Q: A helical leucine on the target, a phage tail assembly protein from Pseudomonadota, lies among several side chains of a nanobody binder.

The target is: MTDKTPIAAAVSDALDPNTVTLDYPIQRGDQVINTVKLRKPNAGELRGIKLVDLLQMDVSAVAALLPRITEPTLTAADVNRLDPADLVAIGTLTAGFFLPKAQREFLTA

The starting nanobody, numbered sequentially rather than by an antibody scheme, is: QVQLVESGGGLVQAGGSLRLSCAASGYTSSIINMGWFRQAPGKEREGVAAMNWGSGTTLYADSVKGRFTISRDKGKNTVYLQMDSLKPEDTATYYCAAKAPSGRYSLTLQWGQGTQVTVSS

How are its variants judged?

A: Every structure and outcome is computed by a prediction model, not measured in an assay. Each variant is compared with the parent sequence, the best design so far, and only improvements are carried forward.

Q: Does G103D in CDR3 do anything to predicted binding?

A: Yes, it strengthens it in the model, and joins the parent sequence. Glycine only grazes target R104 and T108. Aspartate rests against both and forms a salt bridge with the arginine, a charge pairing that probably explains the gain.

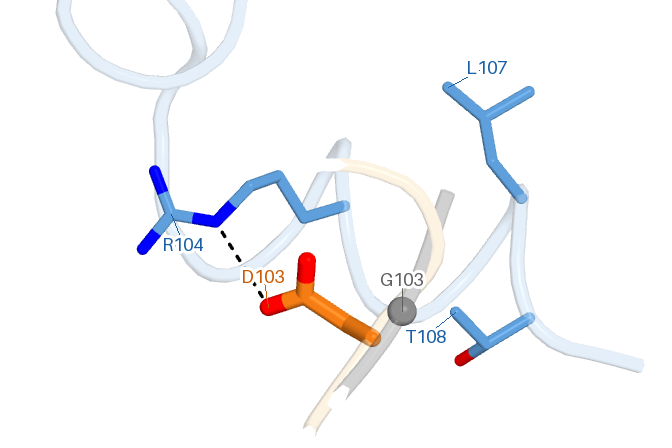
G103D beside target R104, L107 and T108, with the old residue gray, the new orange and the target blue. These views use one predicted model apiece and draw its polar contacts as dashes; the discussion ignores those that don't recur across predictions.

Q: Is the binder's R104K, next door, expected to enhance or reduce affinity?

A: Expected to do neither. Arginine lies against target L107, whereas lysine just brushes target T92, and binder D103 loses its packing against target R104. Keeping a long, positive side chain may be enough.

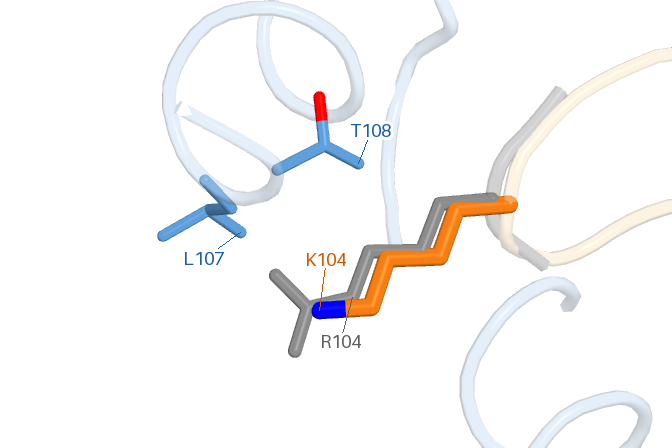
R104K with target L107 and T108.

Q: Should I expect G35R in CDR1 to boost binding?

A: No, expect a steep decline. Glycine sits just within reach of that helical leucine, target L15, and with arginine the model finds no reliable binding arrangement. There is probably no room for a long, charged side chain.

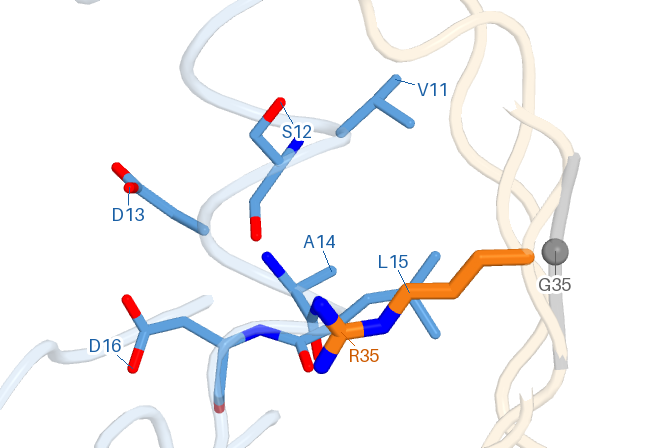
G35R laid onto the parent's pose, with target V11 through D16.

Q: Is predicted binding diminished in the CDR3 variant S106R?

A: No; it is enhanced in the model, and the replacement is kept. Serine hardly reaches target L93 and R104. Arginine hydrogen-bonds to target N18 and the L93 backbone, and lies along target G96, F97 and R104. Its long stem and hydrogen-donating tip seem to suit this partly nonpolar patch.

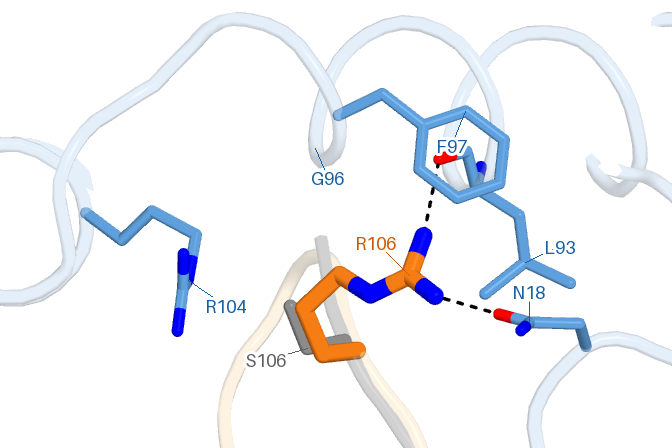
S106R with target N18, L93, G96, F97 and R104.

Q: Could K99R in CDR3 weaken the interaction?

A: Yes, it is predicted to weaken it greatly, leaving no dependable pose. Lysine hydrogen-bonds to the backbone of target A14, D16 and T19 and leans on L15. Its compact ammonium group may fit that cluster in a way that arginine's broad, flat tip cannot, despite the equal charge.

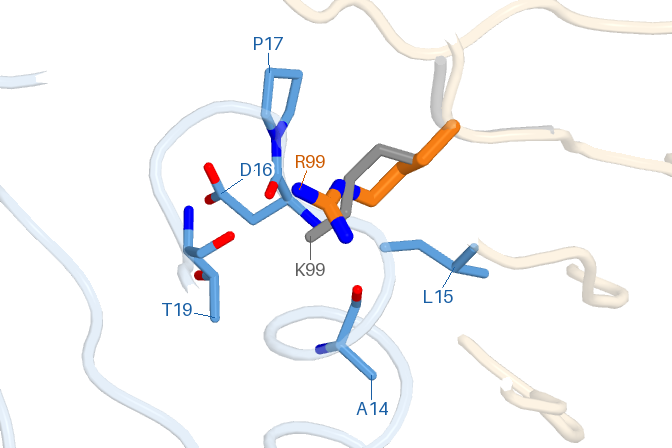
K99R laid onto the parent's pose, with target A14 through P17 and T19.

Q: Does N52Q in CDR2 do anything to binding at all?

A: Not really, it is predicted to be neutral and is not kept. Both amides only skim target T21. Binder L59 gains contact with target A10 and V11, without evident benefit.

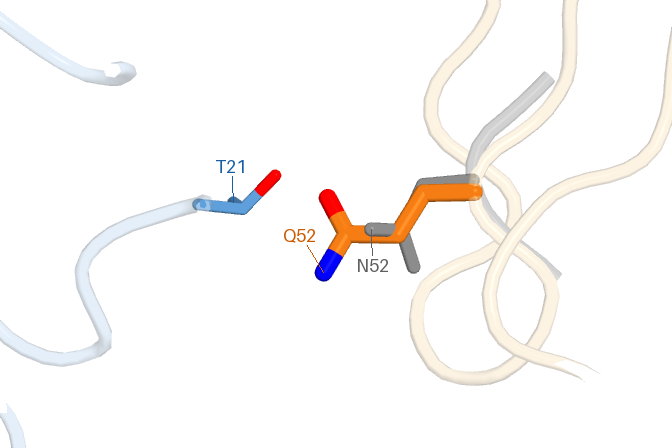
N52Q with target T21.

Q: Is G35V expected to be affinity-enhancing or affinity-reducing?

A: Expected to be strongly reducing. With valine replacing the glycine beside target L15, the nanobody cannot be placed with confidence. Valine is uncharged, so bulk looks like the problem.

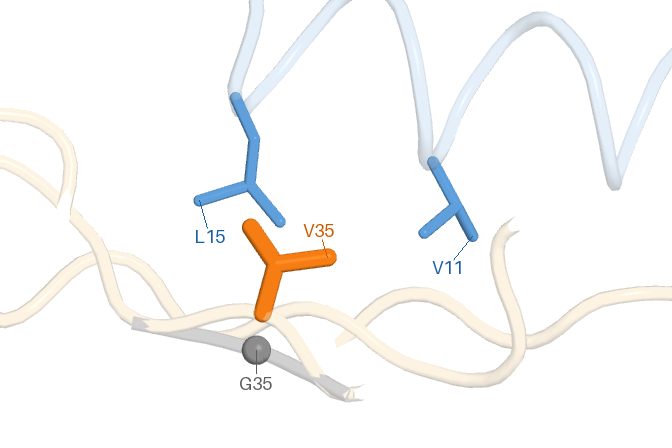
G35V laid onto the parent's pose, with target V11 and L15.

Q: Should I expect R104S with L109I, both in CDR3, to boost binding?

A: No, expect a large drop. In the parent sequence, binder R104 lightly touches target T92 and the target's last few residues, while binder L109 rests on target L15 and P17. The variant has no trustworthy pose, and neither replacement can be blamed alone.

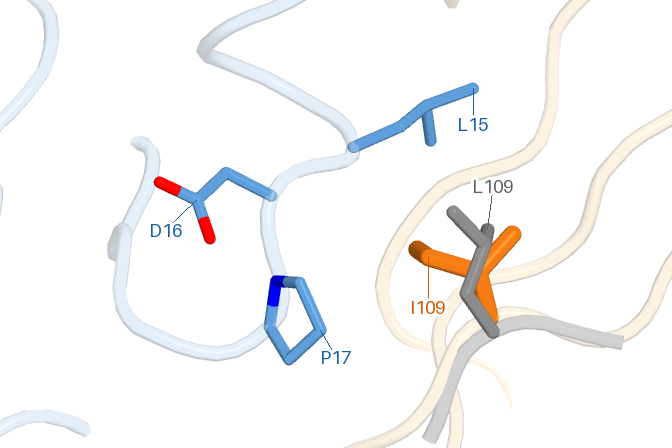
L109I with target L15, D16 and P17.

Q: Is predicted binding diminished in the G35L variant?

A: Yes, sharply diminished in the model, with no settled complex. Leucine might seem a natural partner for target L15, but the glycine's faint contact probably reflects a tight space rather than a cavity to fill.

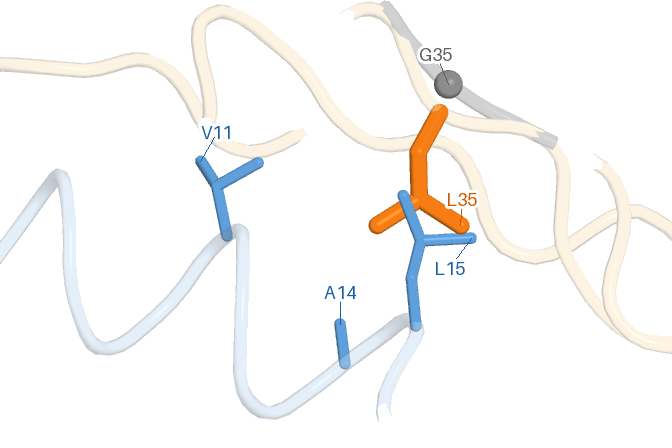
G35L laid onto the parent's pose, with target V11, A14 and L15.

Q: Could A50L in CDR2, together with K99R, weaken the interaction?

A: Yes, severe weakening is predicted, and the pose shifts. Binder residue 50 leaves target L15 for A14 and T21. Binder R99 keeps lysine's backbone partners and adds target P17, but also leaves L15.

Binder G47 and N52 gain hydrogen bonds to target S12 and L22, respectively, yet binder F37 loses target S12 and binder D103 loses its salt bridge. The new bonds apparently cannot repay those losses. K99R is harmful alone, so the share due to A50L is unclear.

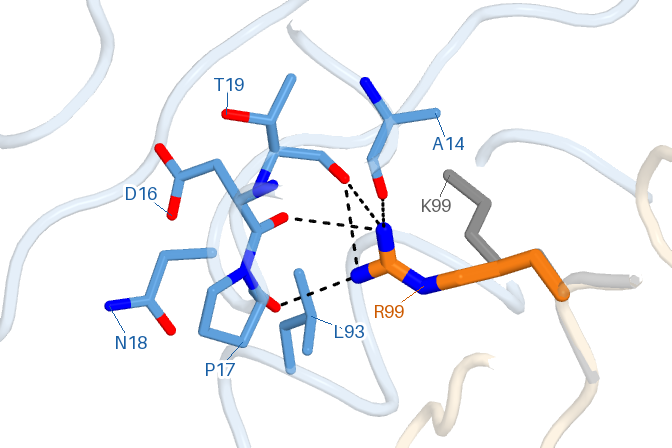
K99R with the old binder laid onto the new pose, near target A14, D16, P17 and T19.

Q: Does R106P do anything to predicted binding?

A: Yes, it weakens it drastically in the model, and no convincing pose remains. Proline cannot supply arginine's hydrogen bonds to target N18 and L93, and it may also distort CDR3.

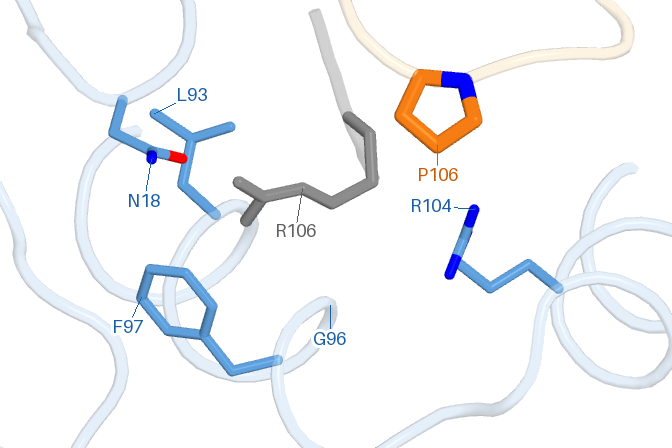
R106P laid onto the parent's pose, with target N18, L93, G96, F97 and R104.

Q: Is A97K, at the base of CDR3, expected to enhance or reduce affinity?

A: Expected to reduce it greatly. Alanine is in marginal contact with target L15, and with lysine the docking becomes uncertain. Added length and charge probably sit badly beside that leucine.

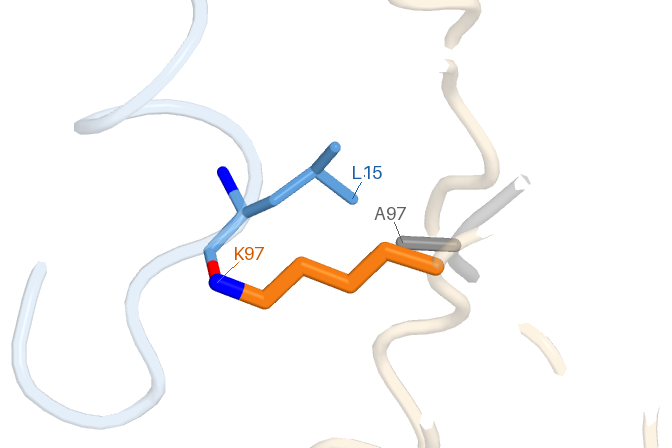
A97K with target L15.

Q: Should I expect R106G to boost binding?

A: No, expect a major decline, with no reliable pose. Glycine has no side chain to reach target N18 or cover G96 and F97, and it may loosen the loop.

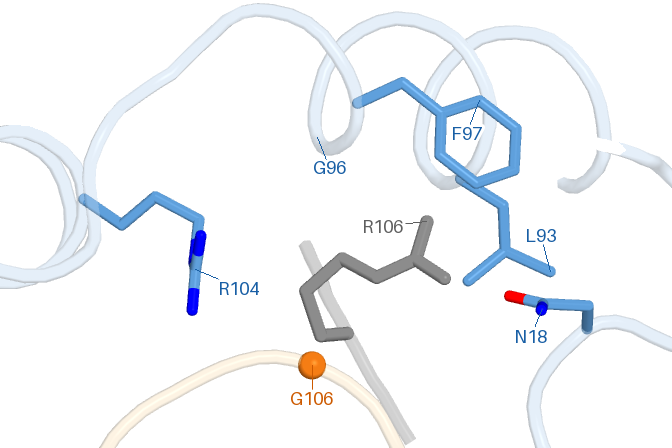
R106G laid onto the parent's pose, with target N18, L93, G96, F97 and R104.

Q: Is predicted binding diminished when N52Q comes with L107W in CDR3?

A: No; it is enhanced in the model, and both enter the parent sequence. Binder Q52 now settles against target T21. Tryptophan keeps leucine's contacts with target P17 and L93 and adds V20. Since N52Q alone is neutral, the broader nonpolar ring plausibly contributes, though no variant isolates it.

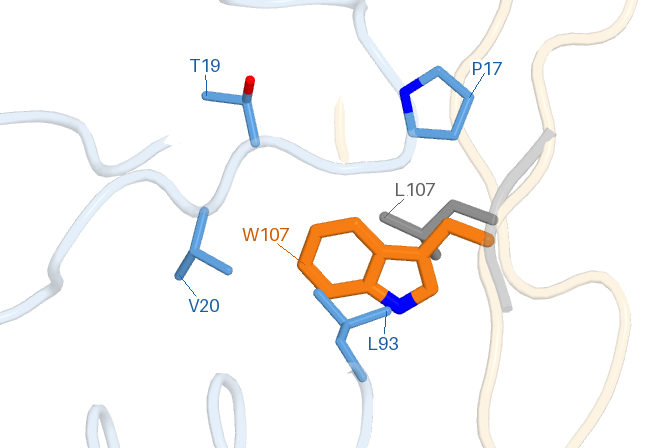
L107W with target P17, T19, V20 and L93.

Q: Could S102E in CDR3 weaken the interaction?

A: Unlikely; it is predicted to stay similar, so serine remains. Serine has no lasting target contact, while glutamate forms salt bridges with target K101 and R104. The cost of taking those charges from water may cancel the benefit.

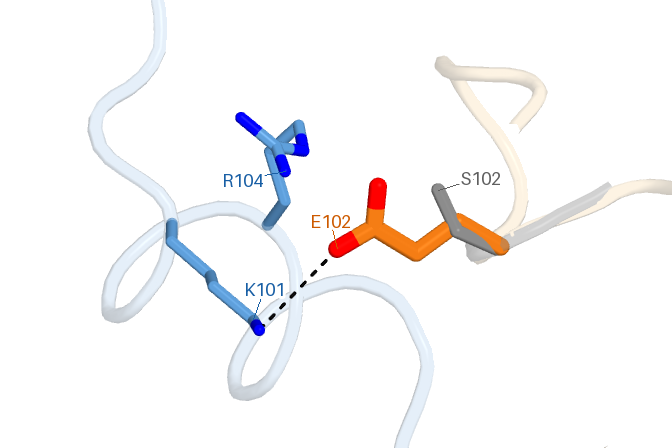
S102E with target K101 and R104.

Q: Does R106I do anything to binding at all?

A: Yes, it is computed to weaken it greatly. Isoleucine still meets target R104, but loses the hydrogen bonds to N18 and L93 and the packing against G96 and F97. Nonpolar bulk seems no substitute for arginine's reach and polar tip.

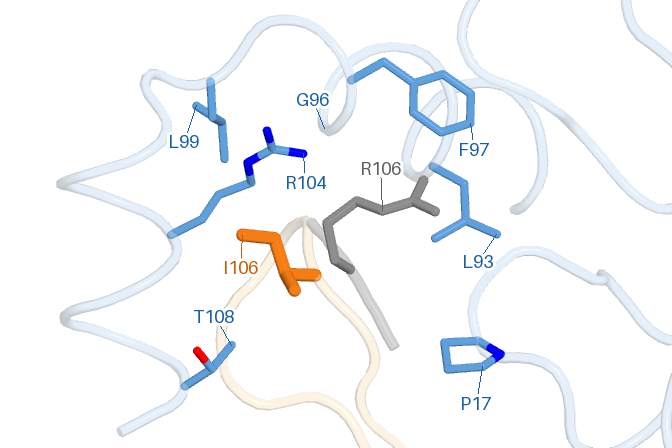
R106I with target L93, G96, F97 and R104.

Q: Is N33F in CDR1 expected to be affinity-enhancing or affinity-reducing?

A: Expected to be heavily reducing. Asparagine brushes target A14 and L15, and phenylalanine yields no credible complex. The ring may crowd that end of the target helix.

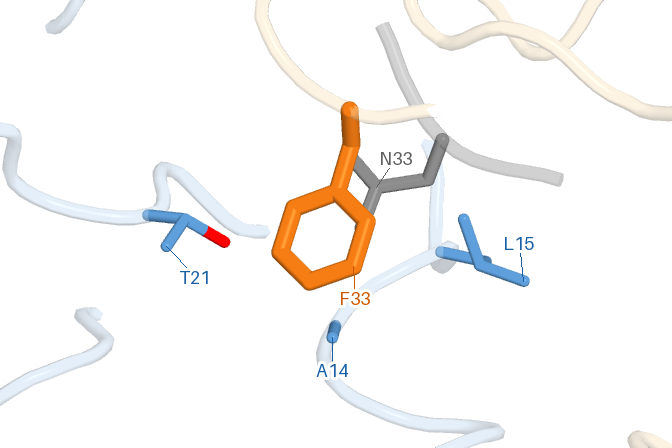
N33F with target A14, L15 and T21.

Q: Should I expect R106G to boost binding now that the parent sequence carries Q52 and W107?

A: No, expect another steep decline, again without a dependable pose. The neighboring tryptophan apparently cannot make up for arginine's bonds to target N18 and L93.

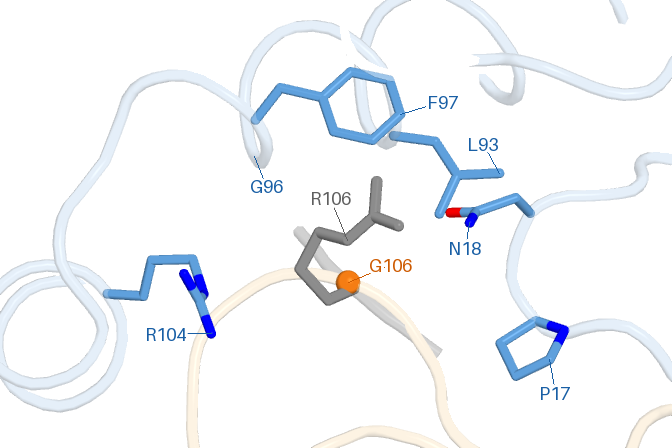
R106G laid onto the parent's pose, with target P17, N18, L93, G96, F97 and R104.

Q: Is predicted binding diminished in the CDR3 variant T108G?

A: No, it is about unchanged in the model, so threonine stays. Either residue only grazes target P17, and binder N33 gains packing against target L15. The threonine side chain seems to contribute little.

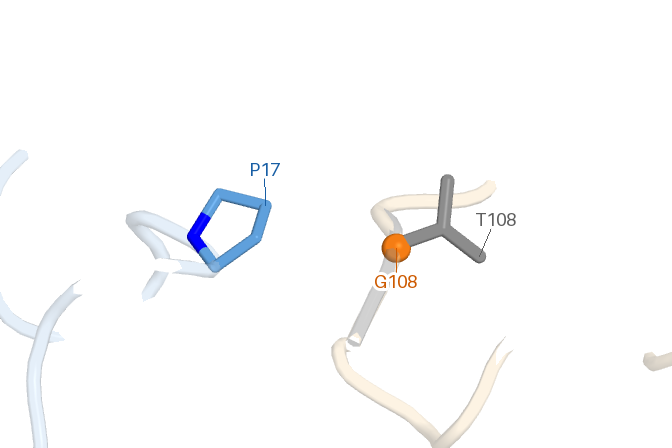
T108G with target P17.

Q: Which design comes out best overall?

A: The one carrying N52Q, G103D, S106R and L107W. It is predicted to bind far better than the start, with moderate confidence in the modelled interface.

Its sequence is: QVQLVESGGGLVQAGGSLRLSCAASGYTSSIINMGWFRQAPGKEREGVAAMQWGSGTTLYADSVKGRFTISRDKGKNTVYLQMDSLKPEDTATYYCAAKAPSDRYRWTLQWGQGTQVTVSS

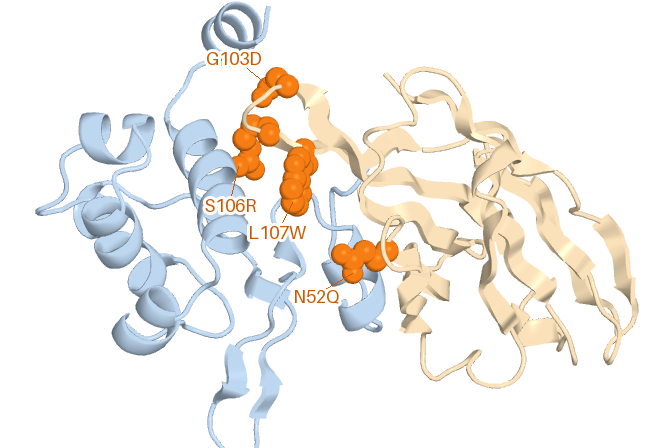
The final complex, with the target pale blue, the binder pale orange and the changed side chains as orange spheres.

Q: What does this target want from a binder?

A: The predictions favor enclosing target L15 with binder F37, A50 and L109, with lysine at 99 bonding to the nearby target backbone. In CDR3 they favor aspartate at 103 facing target R104, and arginine at 106 reaching target N18 and L93. Binder Y105, never varied, covers target A95, G96 and L99. Tryptophan at 107, over target P17, V20 and L93, is favored together with glutamine at 52 against target T21.

They disfavor added bulk at binder positions 33, 35 and 97 around target L15, arginine at 99, the R104S and L109I pair, and trading binder R106 for proline, glycine or isoleucine. Extra salt bridges from position 102 bring no clear predicted gain.